Mutating a minibinder against a GIY-YIG domain-containing protein

The starting design was a 66-residue minibinder that met its target mainly through an N-terminal loop and a set of β-strands. The target was a GIY-YIG domain-containing protein from Thermanaerothrix, possibly a single domain of it. All structures and binding effects described here were computed with a model, and none was measured.

Target sequence: MKPNPWPSAQGTYGLILWLPQTSQIRVGRLGEHKFPAGWYAYWGSARGHGGIAARIRHHLGLHPTPHWHLDWLRPHAHPVAVFFDESPGRSECQWVQQALTFPGAQVPVCGFGSQDCGQGCPAHLIYFGSSLNLNALANHLGNPEFMFIDMG

Starting binder sequence: MLVKSKLEQAYAPDGRREKAIVNESFEELLEQGITEVEAIVIKSDGDLAVKRLRYNPETKLWEEID

Folding the sequences together gives this model.
């Protein structure tokens, strides 16, 4: 089976996640929050060595000492797909602003992934509800580059 | 427990081929004697649906059973 080839370039991305069961999860200093079952997107940037590919590979693993807010959610959720823009593309906050206008999109946890954000985003994690049409979301976002995740 | 995402091929009731996302590959499941699994199925219209899949030994395909 061919691995999913994410770019090694710098850029930004949106990781689509399925949370199969409503869960009460502690997210570092944000504390405990109820995460309803359903579809999520986490928006981030990759500016280090290995670019988008290295950052996505980090998110796909489990980390005994969580570093990012997403590390606390990851053990409960299936990573499904990645949207991405290579630099100079959309910023994390531009992704969030666009995603929040998608019907039914919500911010489940204020401050999630955005504590270092200089643009004032409410959070970098978006909840879409119990169902998600991926083609509709992609069209809404202007048909960005996109790949399904295959960890096998 | 690590939550994984592995792409497999499944079939809708109308015979359409669909991508399915599972925690263990179909080969791994069959080696364990498991012939039904819950998966995320990418429908032809883009809808992401959670479905039960069953292995059909006559066709050797995994098919939605609701």

The binder's residues 2 to 7 ran past the target's Leu62, Arg74 and Ala77 to Pro79, and on to Asp150 through Gly152 at its C-terminus, held largely by backbone hydrogen bonds. Nearby, binder Ile21 touched target Val80 and binder Asn23 touched target His78. Further along, the binder's Ile40, Ile42, Leu48 and Val50 covered a hydrophobic patch formed by the target's Trp18, Trp39, Leu132, Leu134 and Phe148. The backbone of binder Asp45, Gly46 and Leu48 was hydrogen-bonded to target residues 132 to 134.

Each design below carried one mutation in the binder and was compared with the incumbent, the best design up to that point.

Design 1. p.Ser5Asn changed a loop serine that lay against target Pro79, hydrogen-bonded to that residue's backbone and shared a backbone hydrogen bond with target Met151. The variant was predicted to be a poorer binder than the incumbent. The model could not place it on the target with confidence, so its contacts were unknown. Asparagine is polar too, but its larger amide may not have fitted where the short hydroxyl did.

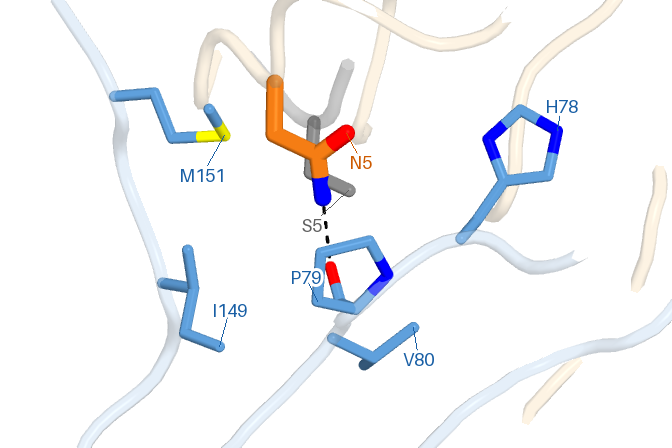
The p.Ser5Asn site beside target His78, Pro79 and Met151, with the old side chain in gray, the new one in orange and target residues in blue. In every panel, a dashed line is a polar contact in that particular model; the text goes by what most predictions agree on, which may be fewer bonds.

Design 2. p.Val3Met replaced a loop valine that touched target Ala77 and His78 and made a backbone hydrogen bond to target Arg74. By the model's reckoning, the variant was a stronger binder than the incumbent. Methionine kept these contacts and also reached target His76, although binder Ser5 eased off Pro79 and binder Leu48 off Leu132. The longer, flexible nonpolar chain probably covered more of this surface. This design became the incumbent.

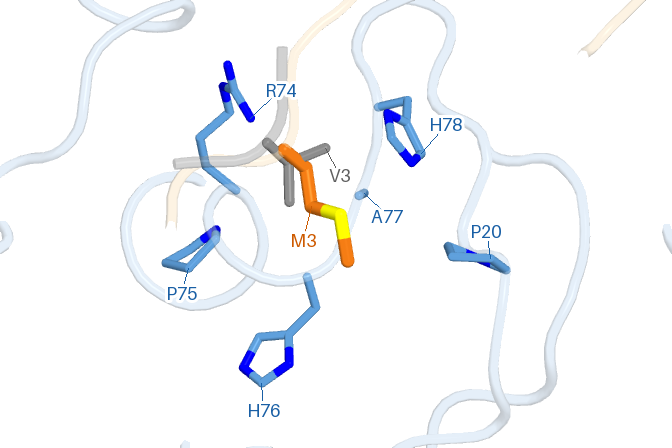
The p.Val3Met site with target Arg74, His76, Ala77 and His78.

Design 3. p.Met3Glu put an acid in place of the methionine lying along target His76, Ala77 and His78. The variant seemed, in the prediction, to bind much less strongly than the incumbent. Glutamate kept the backbone bond to Arg74 but left that stretch for target Leu62. Its neighbours shifted too, with binder Leu2 moving from Leu62 to Pro20 and binder Lys4 losing Met151. The site apparently suited a nonpolar chain better than a charge of similar length, and Met3 stayed.

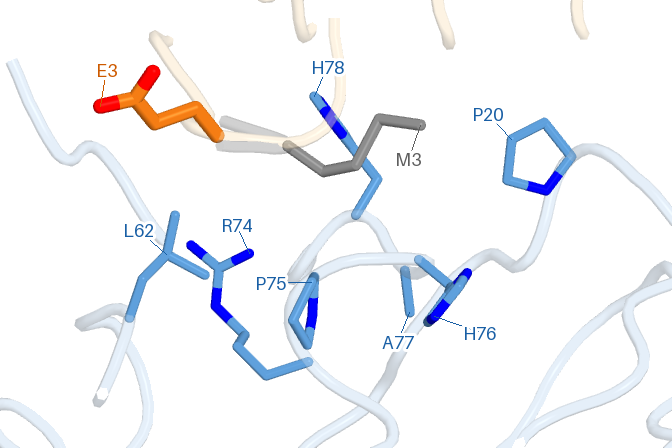
The p.Met3Glu site with target Leu62, Arg74, His76, Ala77 and His78.

Design 4. p.Ser5Leu exchanged the serine bonded to target Pro79 and Met151 for a hydrophobic residue. The computed consequence was greatly weakened binding. No reliable placement emerged for this variant. Leucine adds bulk and has no hydroxyl to offer the Pro79 backbone, and either change could have unsettled the loop.

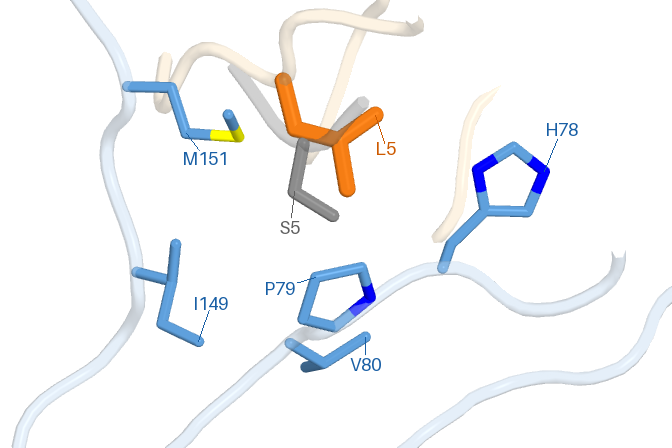
The p.Ser5Leu site with target His78, Pro79, Val80 and Met151.

Design 5. p.Ile42Met altered a residue in the binder's third strand that rested on target Phe148. With the mutation in place, predicted binding was about the same as for the incumbent. Methionine still met Phe148, and binder Lys19 and Ile21 now touched it as well, without evident benefit. Either nonpolar side chain seemed able to cover the aromatic ring. The incumbent kept Ile42.

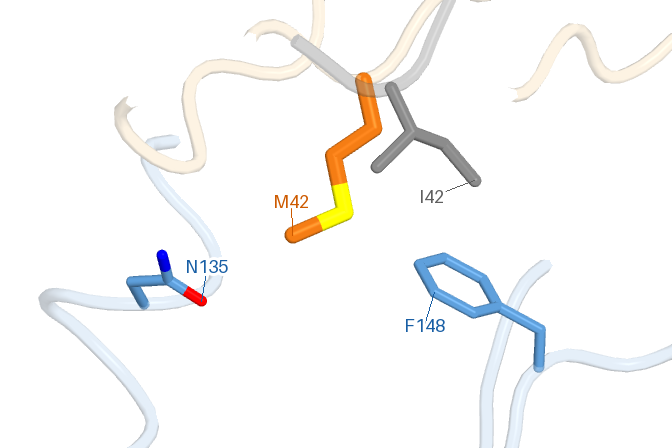
The p.Ile42Met site with target Asn135 and Phe148.

Design 6. p.Gly46Ser added a side chain at the start of the binder's fourth strand, where glycine made a backbone hydrogen bond with target Leu134. The model rated this a likely poorer binder than the incumbent. Serine kept that bond and touched target Asn135, and binder Leu2 gained contacts far away, but neighbouring binder Asp45 lost its backbone bond to target Asn133. Even a small side chain may have disturbed the close approach of the two backbones.

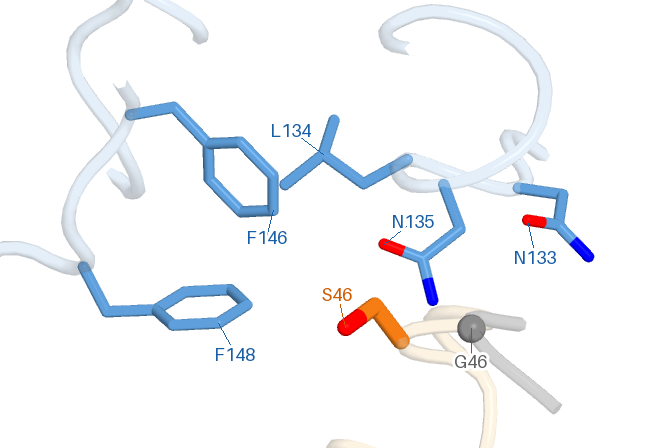
The p.Gly46Ser site with target Asn133, Leu134 and Asn135.

Design 7. p.Lys4Tyr replaced a loop lysine that lay against target Met151 and bonded through its backbone to target His78. The model judged the variant a far weaker binder than the incumbent. Tyrosine touched His78 but kept neither original interaction. Binder Met3 came away from His76 and Ala77, and binder Asn23 from His78, while binder Asp47 gained a hydrogen bond to target Asn133. The rigid ring probably pushed the loop out of position.

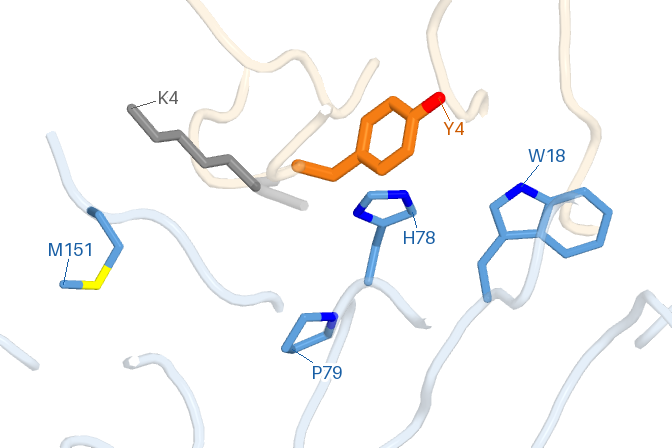
The p.Lys4Tyr site with target Trp18, His78, Pro79 and Met151.

Design 8. p.Ile21Leu swapped one isomer for another in the binder's second strand, where isoleucine touched target Val80. In the model, the variant appeared to bind less strongly than the incumbent. Leucine still touched Val80, and binder Leu48 regained target Leu132, so the contacts did not explain the decline. One possibility is that the strand preferred a β-branched residue, one that forks next to the backbone.

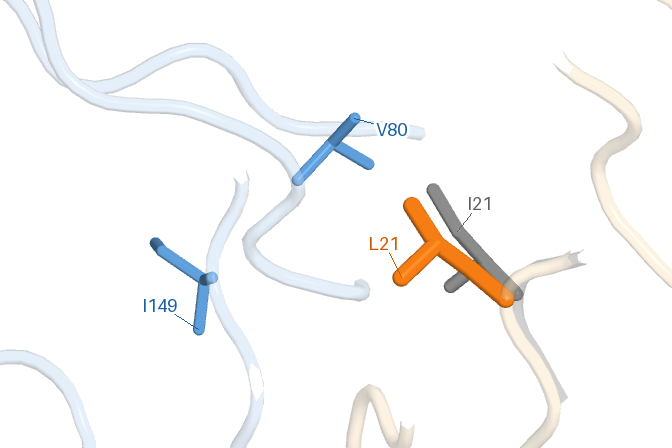
The p.Ile21Leu site with target Val80 and Ile149.

Design 9. p.Ile21Val shortened the same isoleucine facing target Val80 by one carbon. The predicted consequence was strengthened binding. Valine only grazed Val80, but binder Ser5 settled back against target Pro79 and binder Leu2 gained target Gly61 and Arg74. A smaller residue that kept the β-branch may have let the N-terminal loop sit closer, which would also fit the result with leucine. This design, carrying Met3 and Val21, became the incumbent.

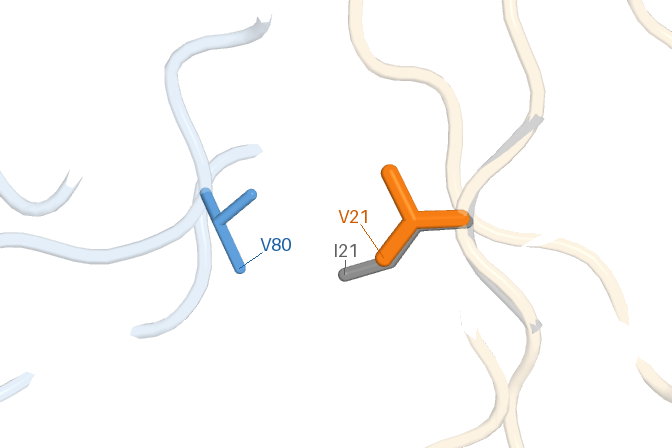
The p.Ile21Val site with target Val80.

Design 10. p.Asp47Leu removed a charge from the fourth strand, where the incumbent's aspartate hydrogen-bonded to target Asn133. With leucine in place, modelled binding was stronger than for the incumbent. The new side chain merely brushed target Ser131, Leu132 and Asn133, and the loop contacts gained in design 9 disappeared, so the contacts offered little explanation. Leucine may have suited the strand better, or avoided the cost of stripping water from a charge at the interface edge. This design became the incumbent, adding Leu47 to Met3 and Val21.

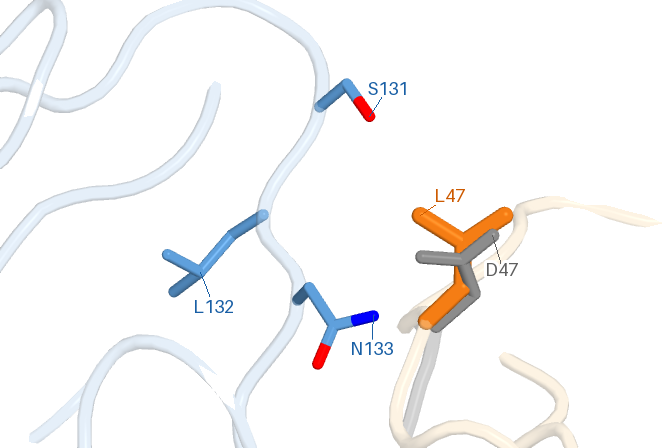
The p.Asp47Leu site with target Ser131, Leu132 and Asn133.

Design 11. p.Ser5Asp introduced a carboxylate at the serine that bonded to the backbones of target Pro79 and Met151. The prediction was of a much poorer binder than the incumbent. The model found no dependable arrangement for the complex. Aspartate is larger than serine and, when charged, cannot donate a hydrogen bond from its side chain, so it was probably a poor partner for a backbone carbonyl.

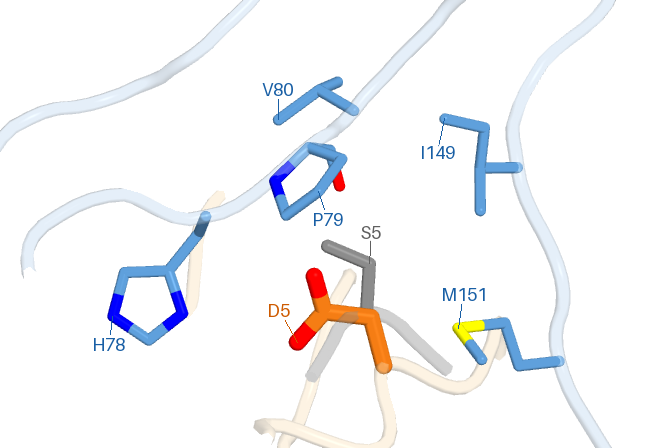
The p.Ser5Asp site with target His78, Pro79, Ile149 and Met151.

Design 12. p.Gly46Leu placed a large side chain on the glycine paired with the backbone of target Leu134. By the model's reckoning, this variant was a far weaker binder than the incumbent. Its position on the target was too uncertain to read contacts from. Together with the milder loss for serine, this suggested that the site had little room, or needed a backbone shape that glycine adopts most easily.

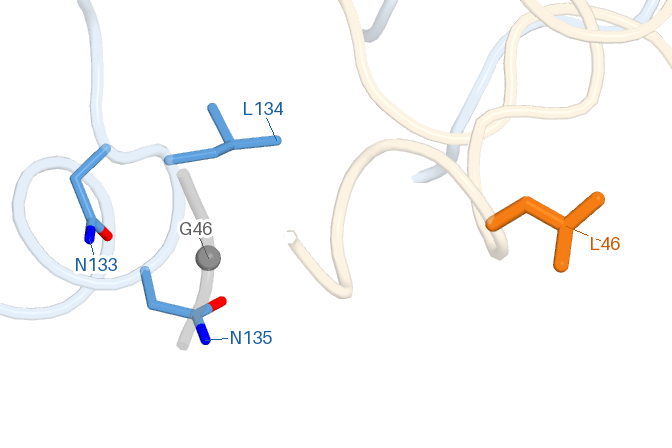
The p.Gly46Leu variant laid onto the earlier design's pose, with target Asn133, Leu134 and Asn135.

Design 13. p.Leu2Gln made a residue near the binder's N-terminus polar, where leucine had rested on target Leu62. The variant seemed, as modelled, to bind about as strongly as the incumbent. Glutamine kept the contact with Leu62. This peripheral position probably depended little on hydrophobic burial, and the incumbent retained Leu2.

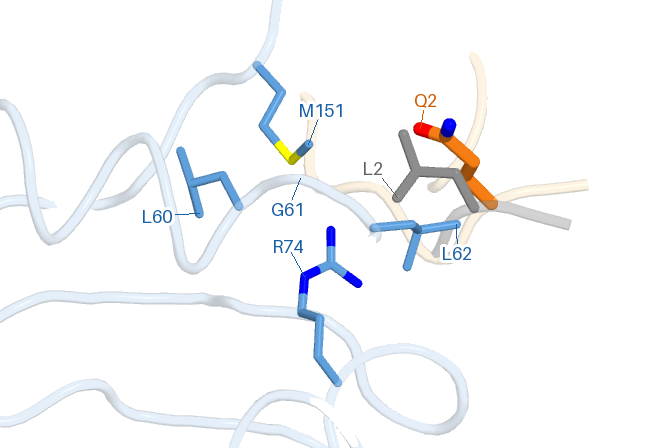
The p.Leu2Gln site with target Gly61, Leu62 and Arg74.

Design 14. p.Ser5Tyr set an aromatic ring where serine bonded to target Pro79 and Met151. The computed consequence was severely weakened binding. Tyrosine kept the backbone bond with Met151, hydrogen-bonded to target Arg74 and lay against Arg74, His78, Pro79, Ile149 and Met151. However, the hydrogen bond to Pro79 was gone, and binder Met3 lost Arg74, His76 and Ala77. The ring apparently gained its contacts by displacing the loop, a reminder that a busier side chain need not make a better interface.

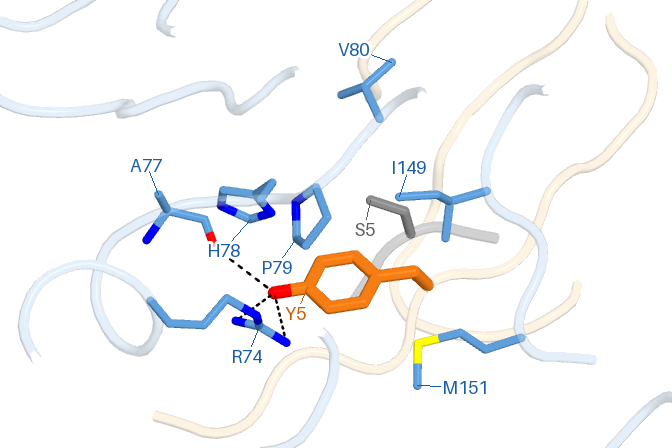
The p.Ser5Tyr site with target Arg74, His78, Pro79, Ile149 and Met151.

Design 15. p.Leu48Ile moved the branch point of a fourth-strand leucine that nestled against target Trp39, Leu132 and Leu134 and paired with the Leu132 backbone. With isoleucine in place, predicted binding was much weaker than for the incumbent. The backbone bond and the contacts with Trp39 and Leu134 survived, but the side chain no longer touched Leu132, and binder Leu7 lost the contact it had by then made with target Phe148. This patch seemed to require leucine's shape as well as its hydrophobicity.

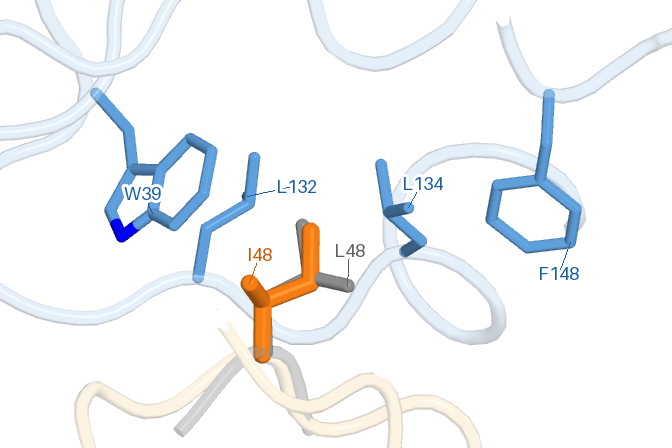
The p.Leu48Ile site with target Trp39, Leu132, Leu134 and Phe148.

Design 16. p.Asp45Leu replaced a loop aspartate whose backbone hydrogen-bonded to target Asn133 and Asn135. The model marked it as likely a far poorer binder than the incumbent. No trustworthy complex was predicted. Since the old bonds came from the backbone, the side chain may have mattered indirectly: aspartate often supports tight turns beside glycine, a role that suits leucine less well.

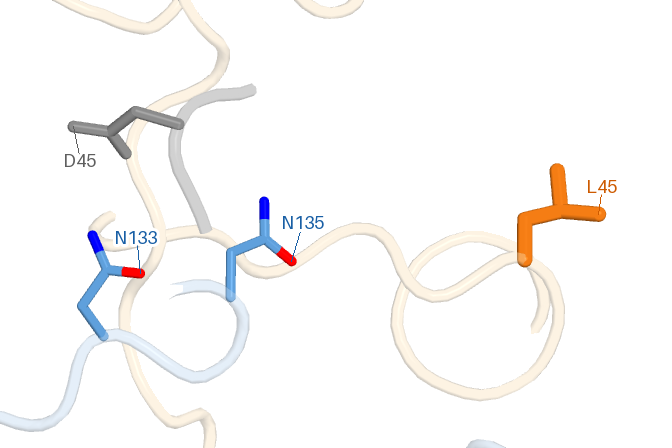
The p.Asp45Leu variant laid onto the earlier design's pose, with target Asn133 and Asn135.

Design 17. p.Leu47Ile changed the leucine that lightly skimmed target Ser131, Leu132 and Asn133. In the model's estimate, the variant was a weaker binder than the incumbent. Isoleucine pressed against Asn133, and binder Asp45 lost its backbone bond to target Asn135. Branching close to the backbone may have nudged the adjoining turn. Hydrophobicity or a general preference for strands could therefore not fully account for leucine's advantage, and Leu47 stayed.

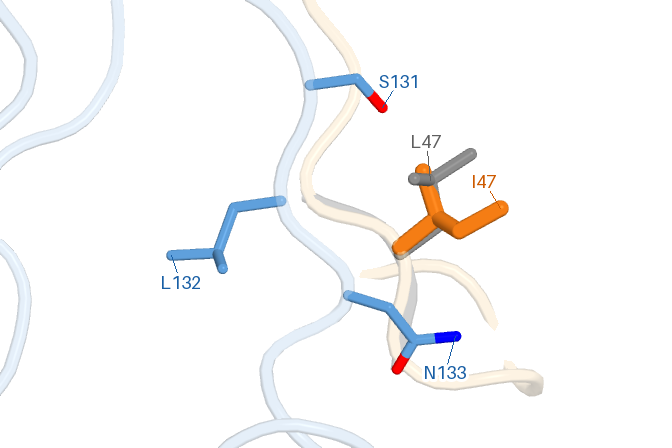
The p.Leu47Ile site with target Ser131, Leu132 and Asn133.

Design 18. p.Asp45Asn neutralized the aspartate whose backbone bonded to target Asn133 and Asn135, while keeping its size. The variant was predicted to bind about as strongly as the incumbent. Asparagine kept the bond to Asn133, though not the one to Asn135. Set beside the leucine result, this suggested that a small, polar, turn-friendly residue mattered more than the charge. The incumbent kept Asp45.

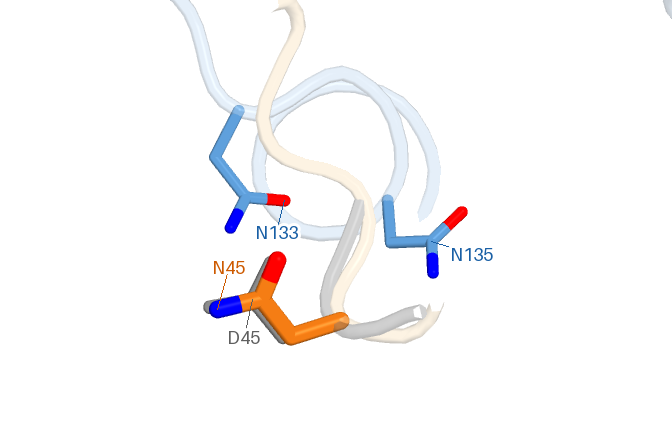
The p.Asp45Asn site with target Asn133 and Asn135.

The best design overall was design 10, p.Val3Met + p.Ile21Val + p.Asp47Leu. It was predicted to bind far better than the starting design, and its interface was modelled with confidence.

Final binder sequence: MLMKSKLEQAYAPDGRREKAVVNESFEELLEQGITEVEAIVIKSDGLLAVKRLRYNPETKLWEEID

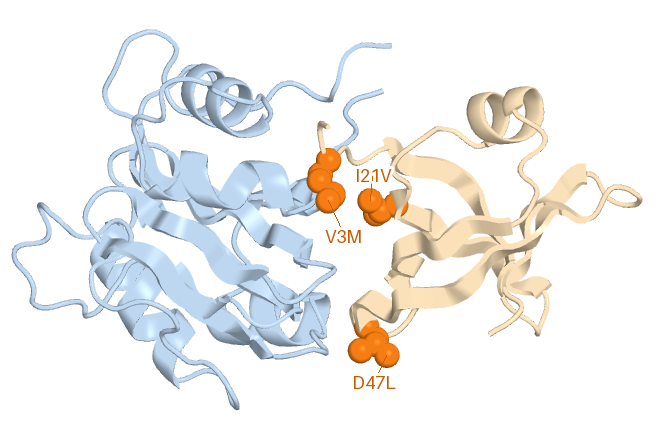
The whole final complex, with the target in pale blue, the binder in pale orange and the side chains of p.Val3Met + p.Ile21Val + p.Asp47Leu as orange spheres.

For this target, the predictions favored a binder that preserved two runs of backbone hydrogen bonds around a hydrophobic patch. In the first run, binder residues 3 to 7 engaged target Arg74, His78, Pro79, Asp150 and Met151. Position 3 did best with a long nonpolar methionine and poorly with an acid, position 4 with lysine rather than tyrosine, and position 5 with serine rather than any larger residue tried. In the second run, along target Leu132 to Asn135, the predictions favored aspartate or asparagine at binder position 45, glycine at 46 and leucine at 47 and 48.

On the patch, binder Leu48, Ile40 and Val50 covered the target's Trp18, Trp39, Leu132 and Leu134, although positions 40 and 50 were never varied. Position 42 accepted isoleucine or methionine against target Phe148, position 21 did best with a small β-branched valine, and position 2 tolerated glutamine. The changes to avoid, by these predictions, were added bulk at positions 5 and 46, a ring at 4, a negative charge at 3, leucine at 21 or 45, and isoleucine in place of leucine at 47 or 48.